Designing a nanobody against a DUF982 protein

The target was a DUF982 domain-containing protein from a Neorhizobium species.

Target sequence: MDNPKVATVKVRLPGEGAYRELTSIVDLADALMKEWPFEGSSPARYRARVKCLDAMNGLCGPEDARTAFIAACREAGIDFVSGWSVCLKRRSEF

Starting nanobody, numbered sequentially along the chain: QVQLVESGGGLVQAGASLRLSCAASGSSAYSGLASTGWYRQAPGKQRELVAAIHTATDEPNYADSVKGRFTISRDRAKNMVYLQMNSLKPEDTAVYYCNFVWLEESKFKDSWGQGTQVTVSS

Backbone model:
Amino acid sequence: MDNPKVATVKVRLPGEGAYRELTSIVDLADALMKEWPFEGSSPARYRARVKCLDAMNGLCGPEDARTAFIAACREAGIDFVSGWSVCLKRRSEF
Amino acid sequence: QVQLVESGGGLVQAGASLRLSCAASGSSAYSGLASTGWYRQAPGKQRELVAAIHTATDEPNYADSVKGRFTISRDRAKNMVYLQMNSLKPEDTAVYYCNFVWLEESKFKDSWGQGTQVTVSS
Repeated sequence: MDNPKVATVKVRLPGEGAYRELTSIVDLADALMKEWPFEGSSPARYRARVKCLDAMNGLCGPEDARTAFIAACREAGIDFVSGWSVCLKRRSEF
Repeated sequence: QVQLVESGGGLVQAGASLRLSCAASGSSAYSGLASTGWYRQAPGKQRELVAAIHTATDEPNYADSVKGRFTISRDRAKNMVYLQMNSLKPEDTAVYYCNFVWLEESKFKDSWGQGTQVTVSS
């Protein structure tokens, strides 16, 4: 199957010292499934997983999945950097 | 290994209903990120999504062309996926394929059935 690209999101998962670059639907899905800080479900995490599947099935654009992924990061308190979100953070501080 | 076998296709008149069934053996071994659903392909056209369901939440999603007419469902205990097709149109004529999409080892993988023909006459 194709692996649609997305605009870069950098994340720092718990226990990691450096940011990891995520640039595709597979990258987003892997993070949501394998390395999320809690094994239990959360609404935004589940929505992001569904959006990754929707993007693979052609039901939405890959950037819709990226948007849902960022919401999941905010819900979980995961540190992240993205082009658009970085601009918003700079208004308030890094 | 996921094996998929469709049934329930046939020739019907416009406005009729059909129910497609898919036996999806081996799909319960994949408890992670996965979807199951139906695609269709008319001769000379690209395969297109009809409906999909997320296996963990049973949340369905539909192509715009079938919303309100088609309903996807599944029976988790029997590993069956169904597509109820109401108000059929000649434009729905296609081979319908059941599929299973899952994330494994940092790759999205898919498995497909052999297909079942649906023909809608005017």

All structures and changes in binding described here were predicted by computer, and none was measured.

The first mutant was V101L, in the binder's CDR3, where the valine lay against target M1. Predicted binding was greatly improved, and the mutant became the parent sequence. The leucine kept M1 and also reached target M56, although binder S106 lost a hydrogen bond to target K34. The longer hydrophobic side chain probably filled space by the two methionines that valine had left empty.

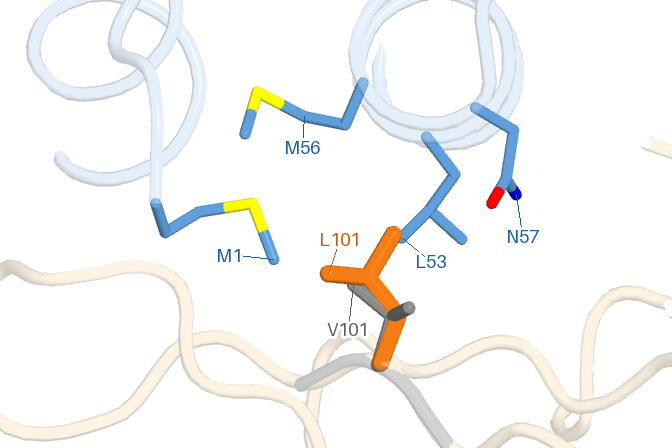
V101L beside target M1, L53, M56 and N57, with the old side chain in gray, the new one in orange and target residues in blue. Each close-up shows one of several predicted models, with close polar atoms joined by dashes; a bond that most other predictions lack is treated as absent in the text.

L103F, also in CDR3, replaced a leucine that touched target A29. It ranked better and was carried forward. The phenylalanine spread across target V26, A29, D30 and M33, while binder L101 traded target M56 for L53. A broad ring seemed to cover this stretch of helix more fully than leucine did.

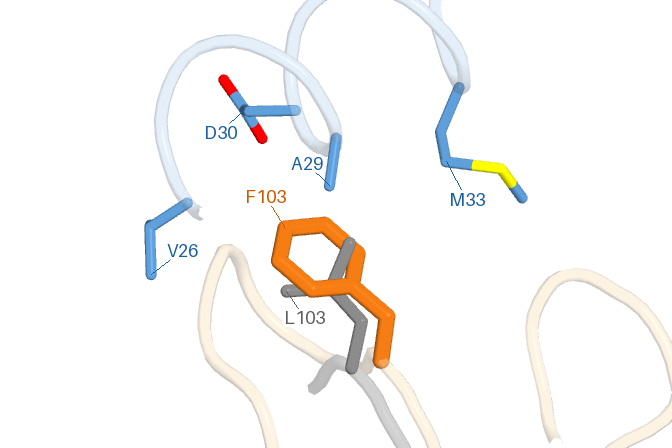
L103F with target V26, A29, D30 and M33.

In CDR1, L33F changed a leucine resting on target M33, R49 and L53. Predicted binding was unchanged, so the parent sequence stayed. The ring added target A29 and C52, and binder F108 gained target L53, but these extra contacts brought no evident benefit. Leucine may already have filled the site adequately.

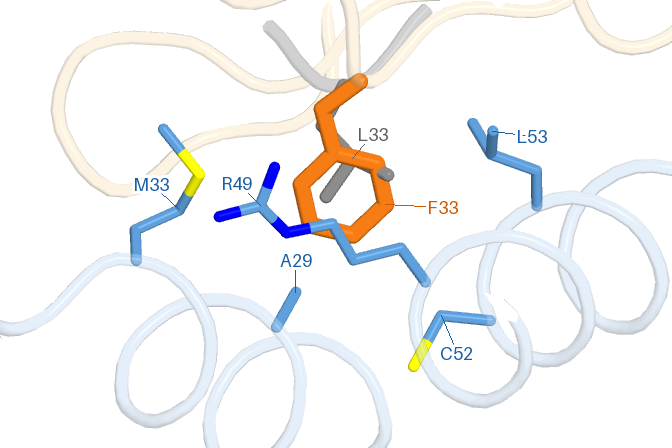
L33F with target A29, M33, R49, C52 and L53.

A34G removed the methyl group from a CDR1 alanine that only grazed target L53. The mutant ranked level with the parent sequence and was set aside. Glycine made the same faint contact, suggesting that the methyl contributed little.

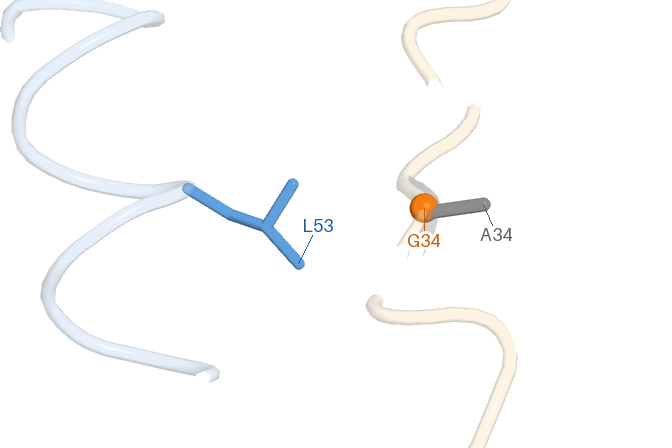
A34G next to target L53.

The next mutant was N61I+N99Q+K109L. In the parent sequence, CDR2 residue N61 hydrogen-bonded to target D54 and touched L59, while N99 and K109 in CDR3 brushed target N57 and M1, respectively. Predicted binding was reduced, and the swaps were dropped. Isoleucine kept L59 but could not make the hydrogen bond, the other two positions stayed marginal, and binder L49 lost target N57. The missing bond was a plausible cause, though no swap was tested alone.

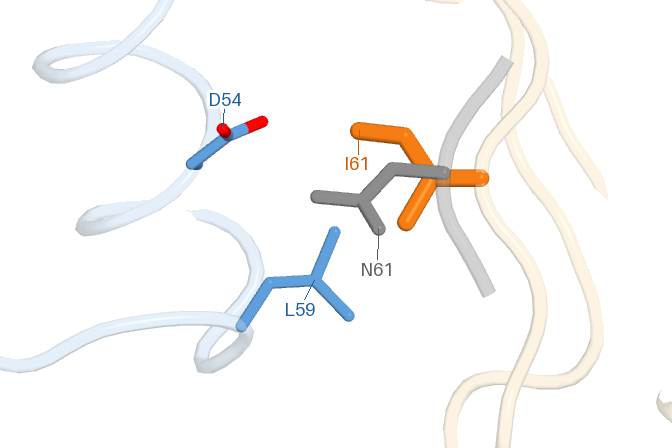
N61I with target D54 and L59.

L33F+H54Y+A56E combined the earlier CDR1 swap with two in CDR2. Binder L33 lay on target M33, R49 and L53, binder H54 met target V50 and L53, and binder A56 had no lasting contact. The combination was expected to help and became the parent sequence. F33 again added target A29 and C52. Y54 kept the histidine's contacts and hydrogen-bonded to target D54, while E56 lay against target Y46 and formed a salt bridge with R49. Binder T57 also gained packing and a hydrogen bond with target Y46, and framework Y39 settled against target N57. Since L33F alone had been neutral, the gain probably involved the new polar pairings in CDR2, but the share of each swap was unknown.

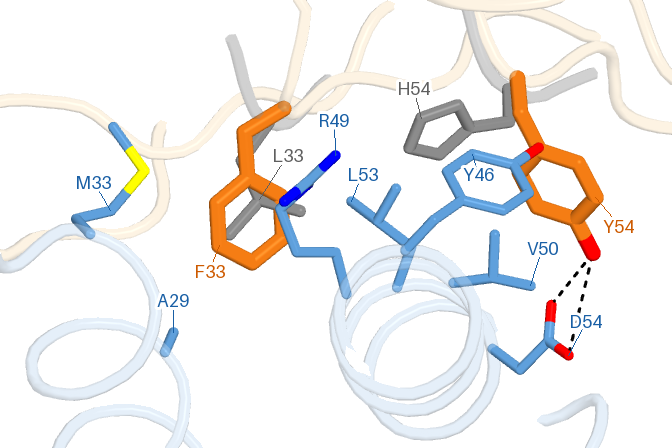
L33F and H54Y with target A29, M33, Y46, R49, V50, L53 and D54.

K109M replaced the CDR3 lysine that skimmed target M1. Predicted binding did not change, and the lysine was kept. Methionine came no closer to a firm contact, so the position appeared to lie at the rim of the interface.

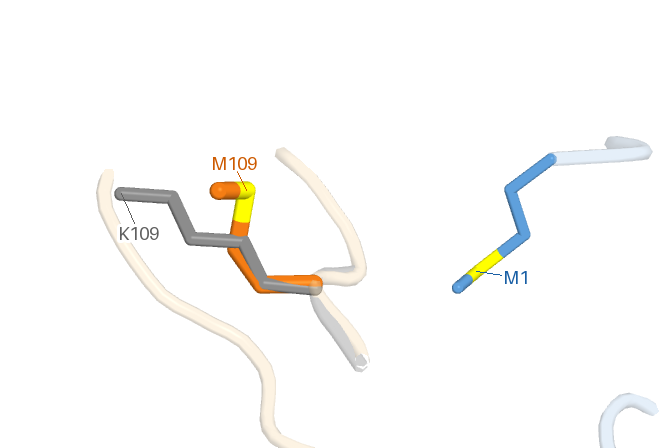
K109M near target M1.

Y54F+E59T+F103R altered CDR2 and CDR3 together. Binder Y54 touched target V50 and L53 and bonded to D54, binder E59 had a hydrogen bond to target Y46 and a salt bridge with R47, and binder F103 covered target A29, D30 and M33. The mutant ranked far worse and was discarded. No reliable complex could be modelled. The swaps removed a hydroxyl, took away a negative charge and put a positive one on a largely hydrophobic patch, and any of these could have contributed.

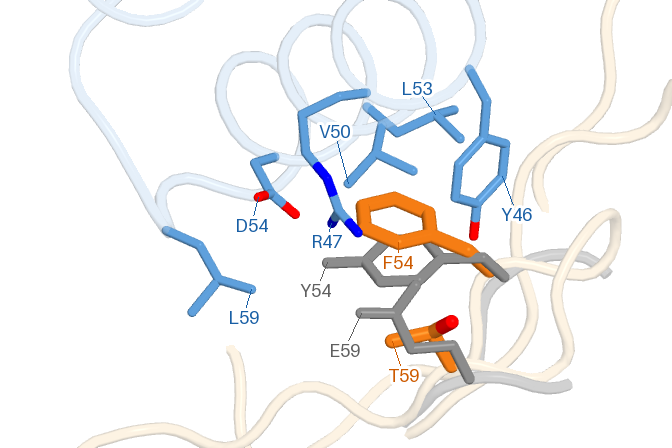
Y54F and E59T laid onto the parent's pose, with target Y46, R47, V50, L53 and D54.

E59D shortened the CDR2 glutamate that bonded to target Y46 and R47. It made no difference to predicted binding and was not adopted. Aspartate lost both bonds and retained only a glancing contact with Y46. Those bonds were apparently dispensable, perhaps because exposed polar groups are nearly as well satisfied by water.

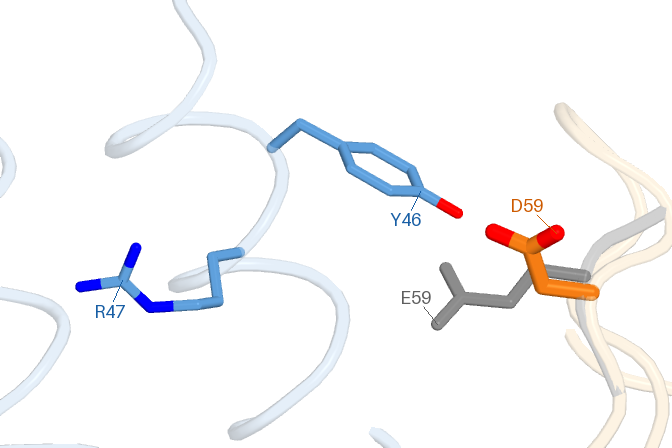
E59D with target Y46 and R47.

D110M changed a CDR3 aspartate that leaned on target M1. The ranking held steady, as did the parent sequence. Methionine also touched M1, but binder L101 lost its own contact there, so one hydrophobic contact may simply have displaced another.

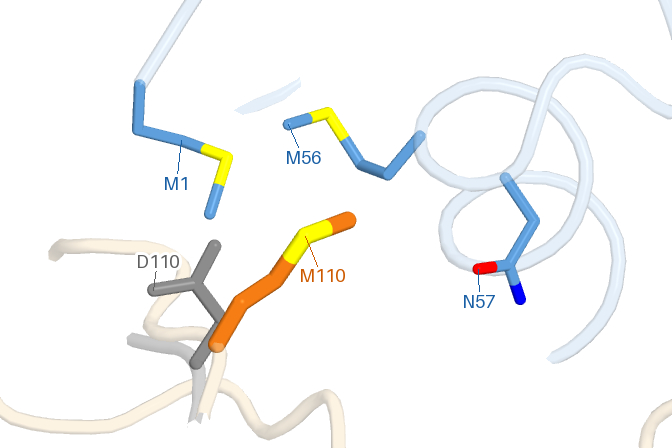
D110M with target M1, M56 and N57.

In F33V+S106D+K109R, the CDR1 phenylalanine had sat among target A29, M33, R49, C52 and L53. In CDR3, the serine had hydrogen-bonded to target D30, and the lysine had grazed target M1. Predicted binding was sharply reduced, and the mutant was rejected. Its placement on the target was uncertain. Valine could have left a cavity, and aspartate could have been repelled by D30, but this mutant could not separate the effects.

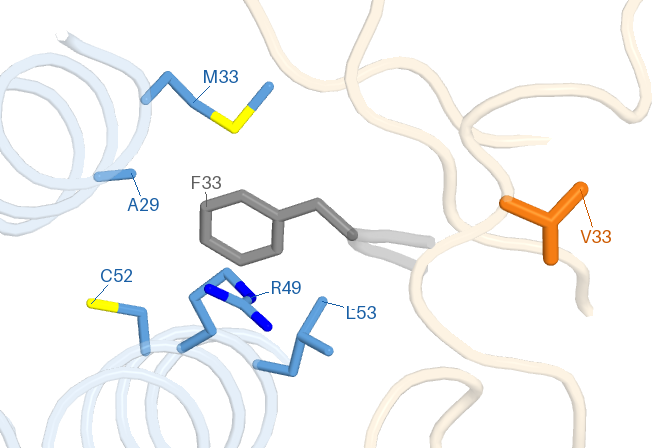
F33V laid onto the parent's pose, with target A29, M33, R49, C52 and L53.

Y54L+L101I+F108I put aliphatic replacements at three binder positions. Y54 met target V50, L53 and D54, L101 met target M1 and L53, and F108 in CDR3 spanned target M1, I25, V26, A29 and M56. The set was expected to hurt considerably and was not kept. Binder L54 lacked the hydrogen bond to target D54, I101 lost target L53, and I108 lost target I25 and A29. Binder F103 shifted from target D30 toward I25, V26 and C52, while binder Y39 and E56 lost packing against target N57 and Y46. Hydrophobicity alone was seemingly insufficient without the right size and shape, although no single swap could be blamed.

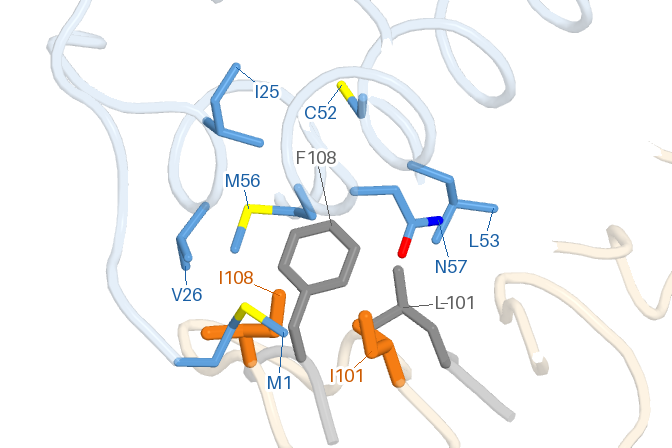
F108I and L101I with target M1, I25, V26, L53 and M56.

S35I replaced a CDR1 serine that hydrogen-bonded to target N57. Predicted binding stayed where it was, and the serine remained. Isoleucine rested on target L53, and binder L101 and F108 gained target M56 and L53, respectively. Meanwhile binder Y39, L49 and N61 lost packing around target N57 and L59. The gains and losses may have cancelled.

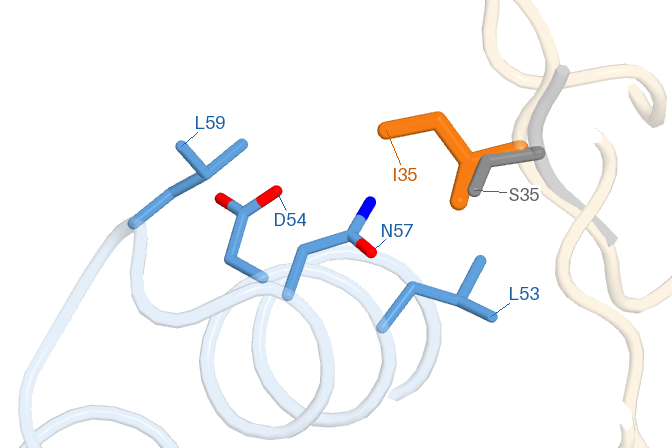
S35I with target L53, D54, N57 and L59.

T57G+E59D+P60T lay entirely in CDR2. Binder T57 touched and hydrogen-bonded to target Y46, binder E59 bonded to target Y46 and R47, and P60 made no regular contact. The mutant ranked neither better nor worse, leaving the parent sequence in place. Glycine hardly met Y46, but D59 lay against it with a hydrogen bond, and binder N61 bonded to target D54. T60 stayed clear of the target. This part of the loop seemed able to make up for lost contacts.

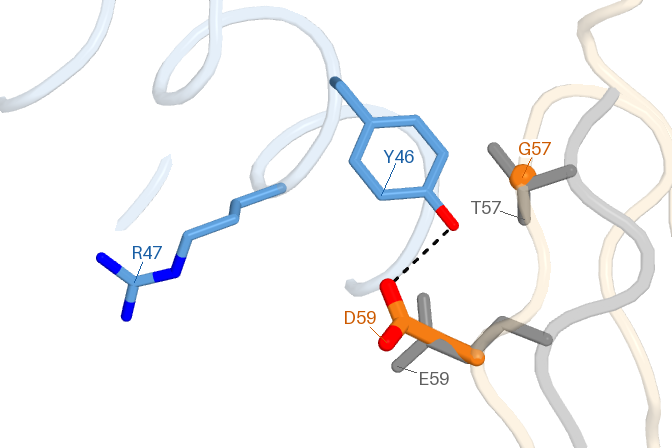
E59D and T57G with target Y46 and R47.

F33V was then tried alone, replacing the ring that sat among target A29, M33, R49, C52 and L53. It ranked much worse and was dropped. Again the complex could not be modelled with confidence, so this swap was enough to account for the earlier triple mutant's result. Leucine and phenylalanine had both been accommodated here, which suggested that the shorter, beta-branched valine could not fill the site.

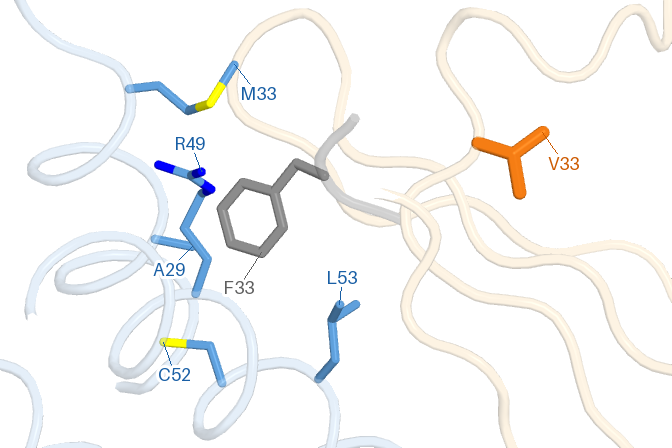
F33V alone, laid onto the parent's pose, with target A29, M33, R49, C52 and L53.

Y54F+T57V+F108D changed the binder tyrosine that met target V50, L53 and D54, the threonine bonded to target Y46, and the phenylalanine spanning target M1, I25, V26, A29 and M56. Predicted binding was greatly reduced, and the parent sequence stood. No dependable binding pose emerged. Burying a carboxylate among hydrophobic residues is costly, making F108D a likely culprit, but the other swaps each removed a hydrogen-bonding hydroxyl and could not be excluded.

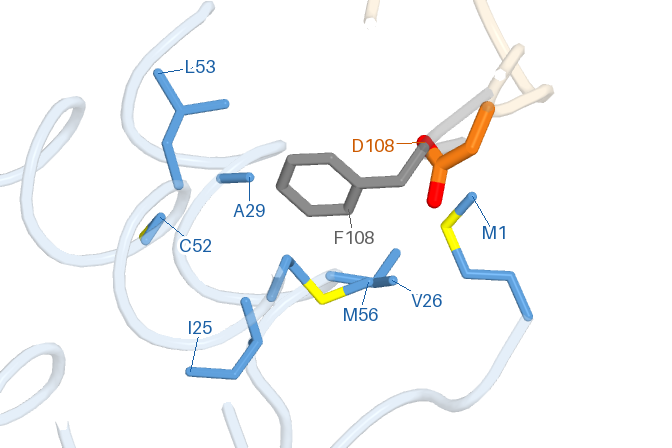
F108D laid onto the parent's pose, with target M1, I25, V26, A29 and M56.

Y30S+A34G+W102Y involved binder Y30 in CDR1 and W102 in CDR3, neither in steady contact, and A34, which brushed target L53. Predicted binding was unchanged, and none of the swaps was retained. The new residues stayed equally peripheral, probably explaining the tolerance. Elsewhere, binder N61 gained a hydrogen bond to target D54, and binder F33 lost target C52.

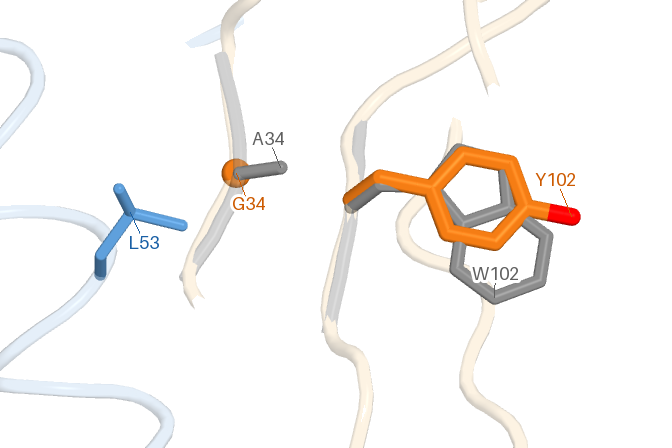
A34G and W102Y with target L53.

K109Y put an aromatic ring in place of the CDR3 lysine that skimmed target M1. It was expected neither to help nor to hurt and was passed over. Tyrosine remained at the margin, and a new hydrogen bond from binder Y39 to the backbone of target N57 brought no apparent gain.

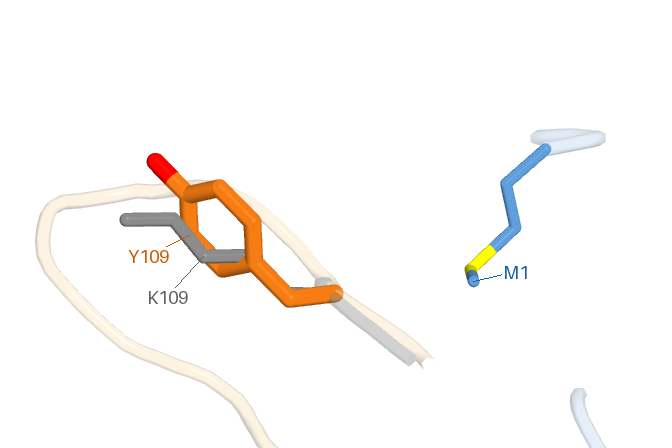
K109Y near target M1.

K109S gave the same binder position, beside target M1, a small polar residue. This mutant ranked alongside the parent sequence, which was kept. Serine also just grazed M1, supporting the view that size and charge mattered little here.

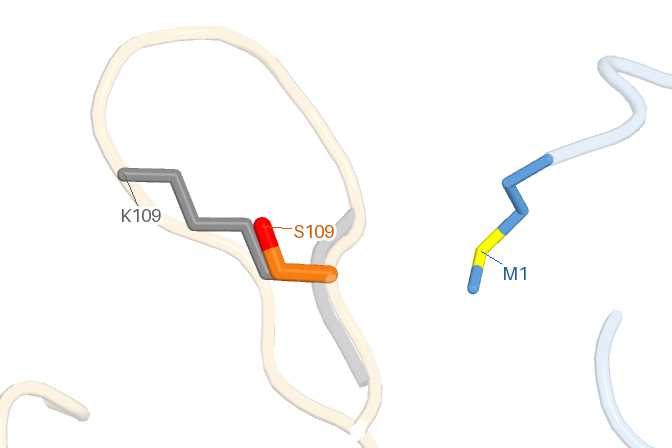
K109S near target M1.

The best design overall carried L33F+H54Y+A56E+V101L+L103F. It ranked far better than the starting nanobody, and its interface was predicted with confidence.

Final sequence: QVQLVESGGGLVQAGASLRLSCAASGSSAYSGFASTGWYRQAPGKQRELVAAIYTETDEPNYADSVKGRFTISRDRAKNMVYLQMNSLKPEDTAVYYCNFLWFEESKFKDSWGQGTQVTVSS

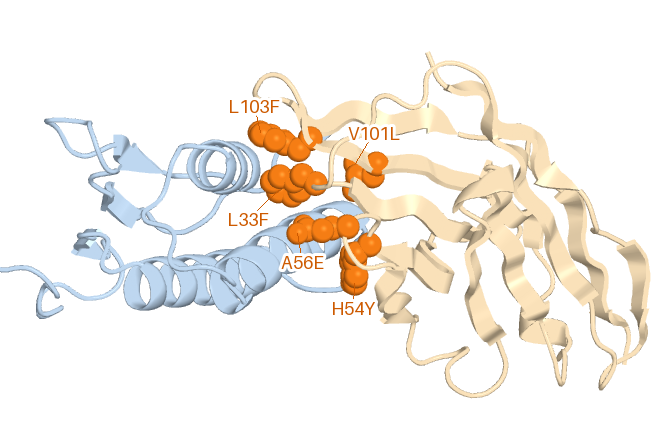
The final complex, with the target in pale blue, the binder in pale orange and side chains that differ from the start as orange spheres.

The predictions favored large, well-fitting hydrophobic side chains against the target surface formed by M1, I25, V26, A29, M33, L53 and M56. On the binder, that meant leucine or phenylalanine at 33, leucine at 101 and phenylalanine at 103, with the original F108 best left in place. Alongside this patch, they favored binder Y54 bonding to target D54 and binder E56 pairing with target R49, though these were only introduced together. Binder positions 34, 35, 59, 109 and 110 tolerated the single swaps tried, with no predicted gain. The clearest thing to avoid was valine at 33. On the weaker evidence of combined swaps, the predictions also argued against smaller or charged residues at 103 and 108, and against removing the hydrogen-bonding groups of binder Y54 and N61.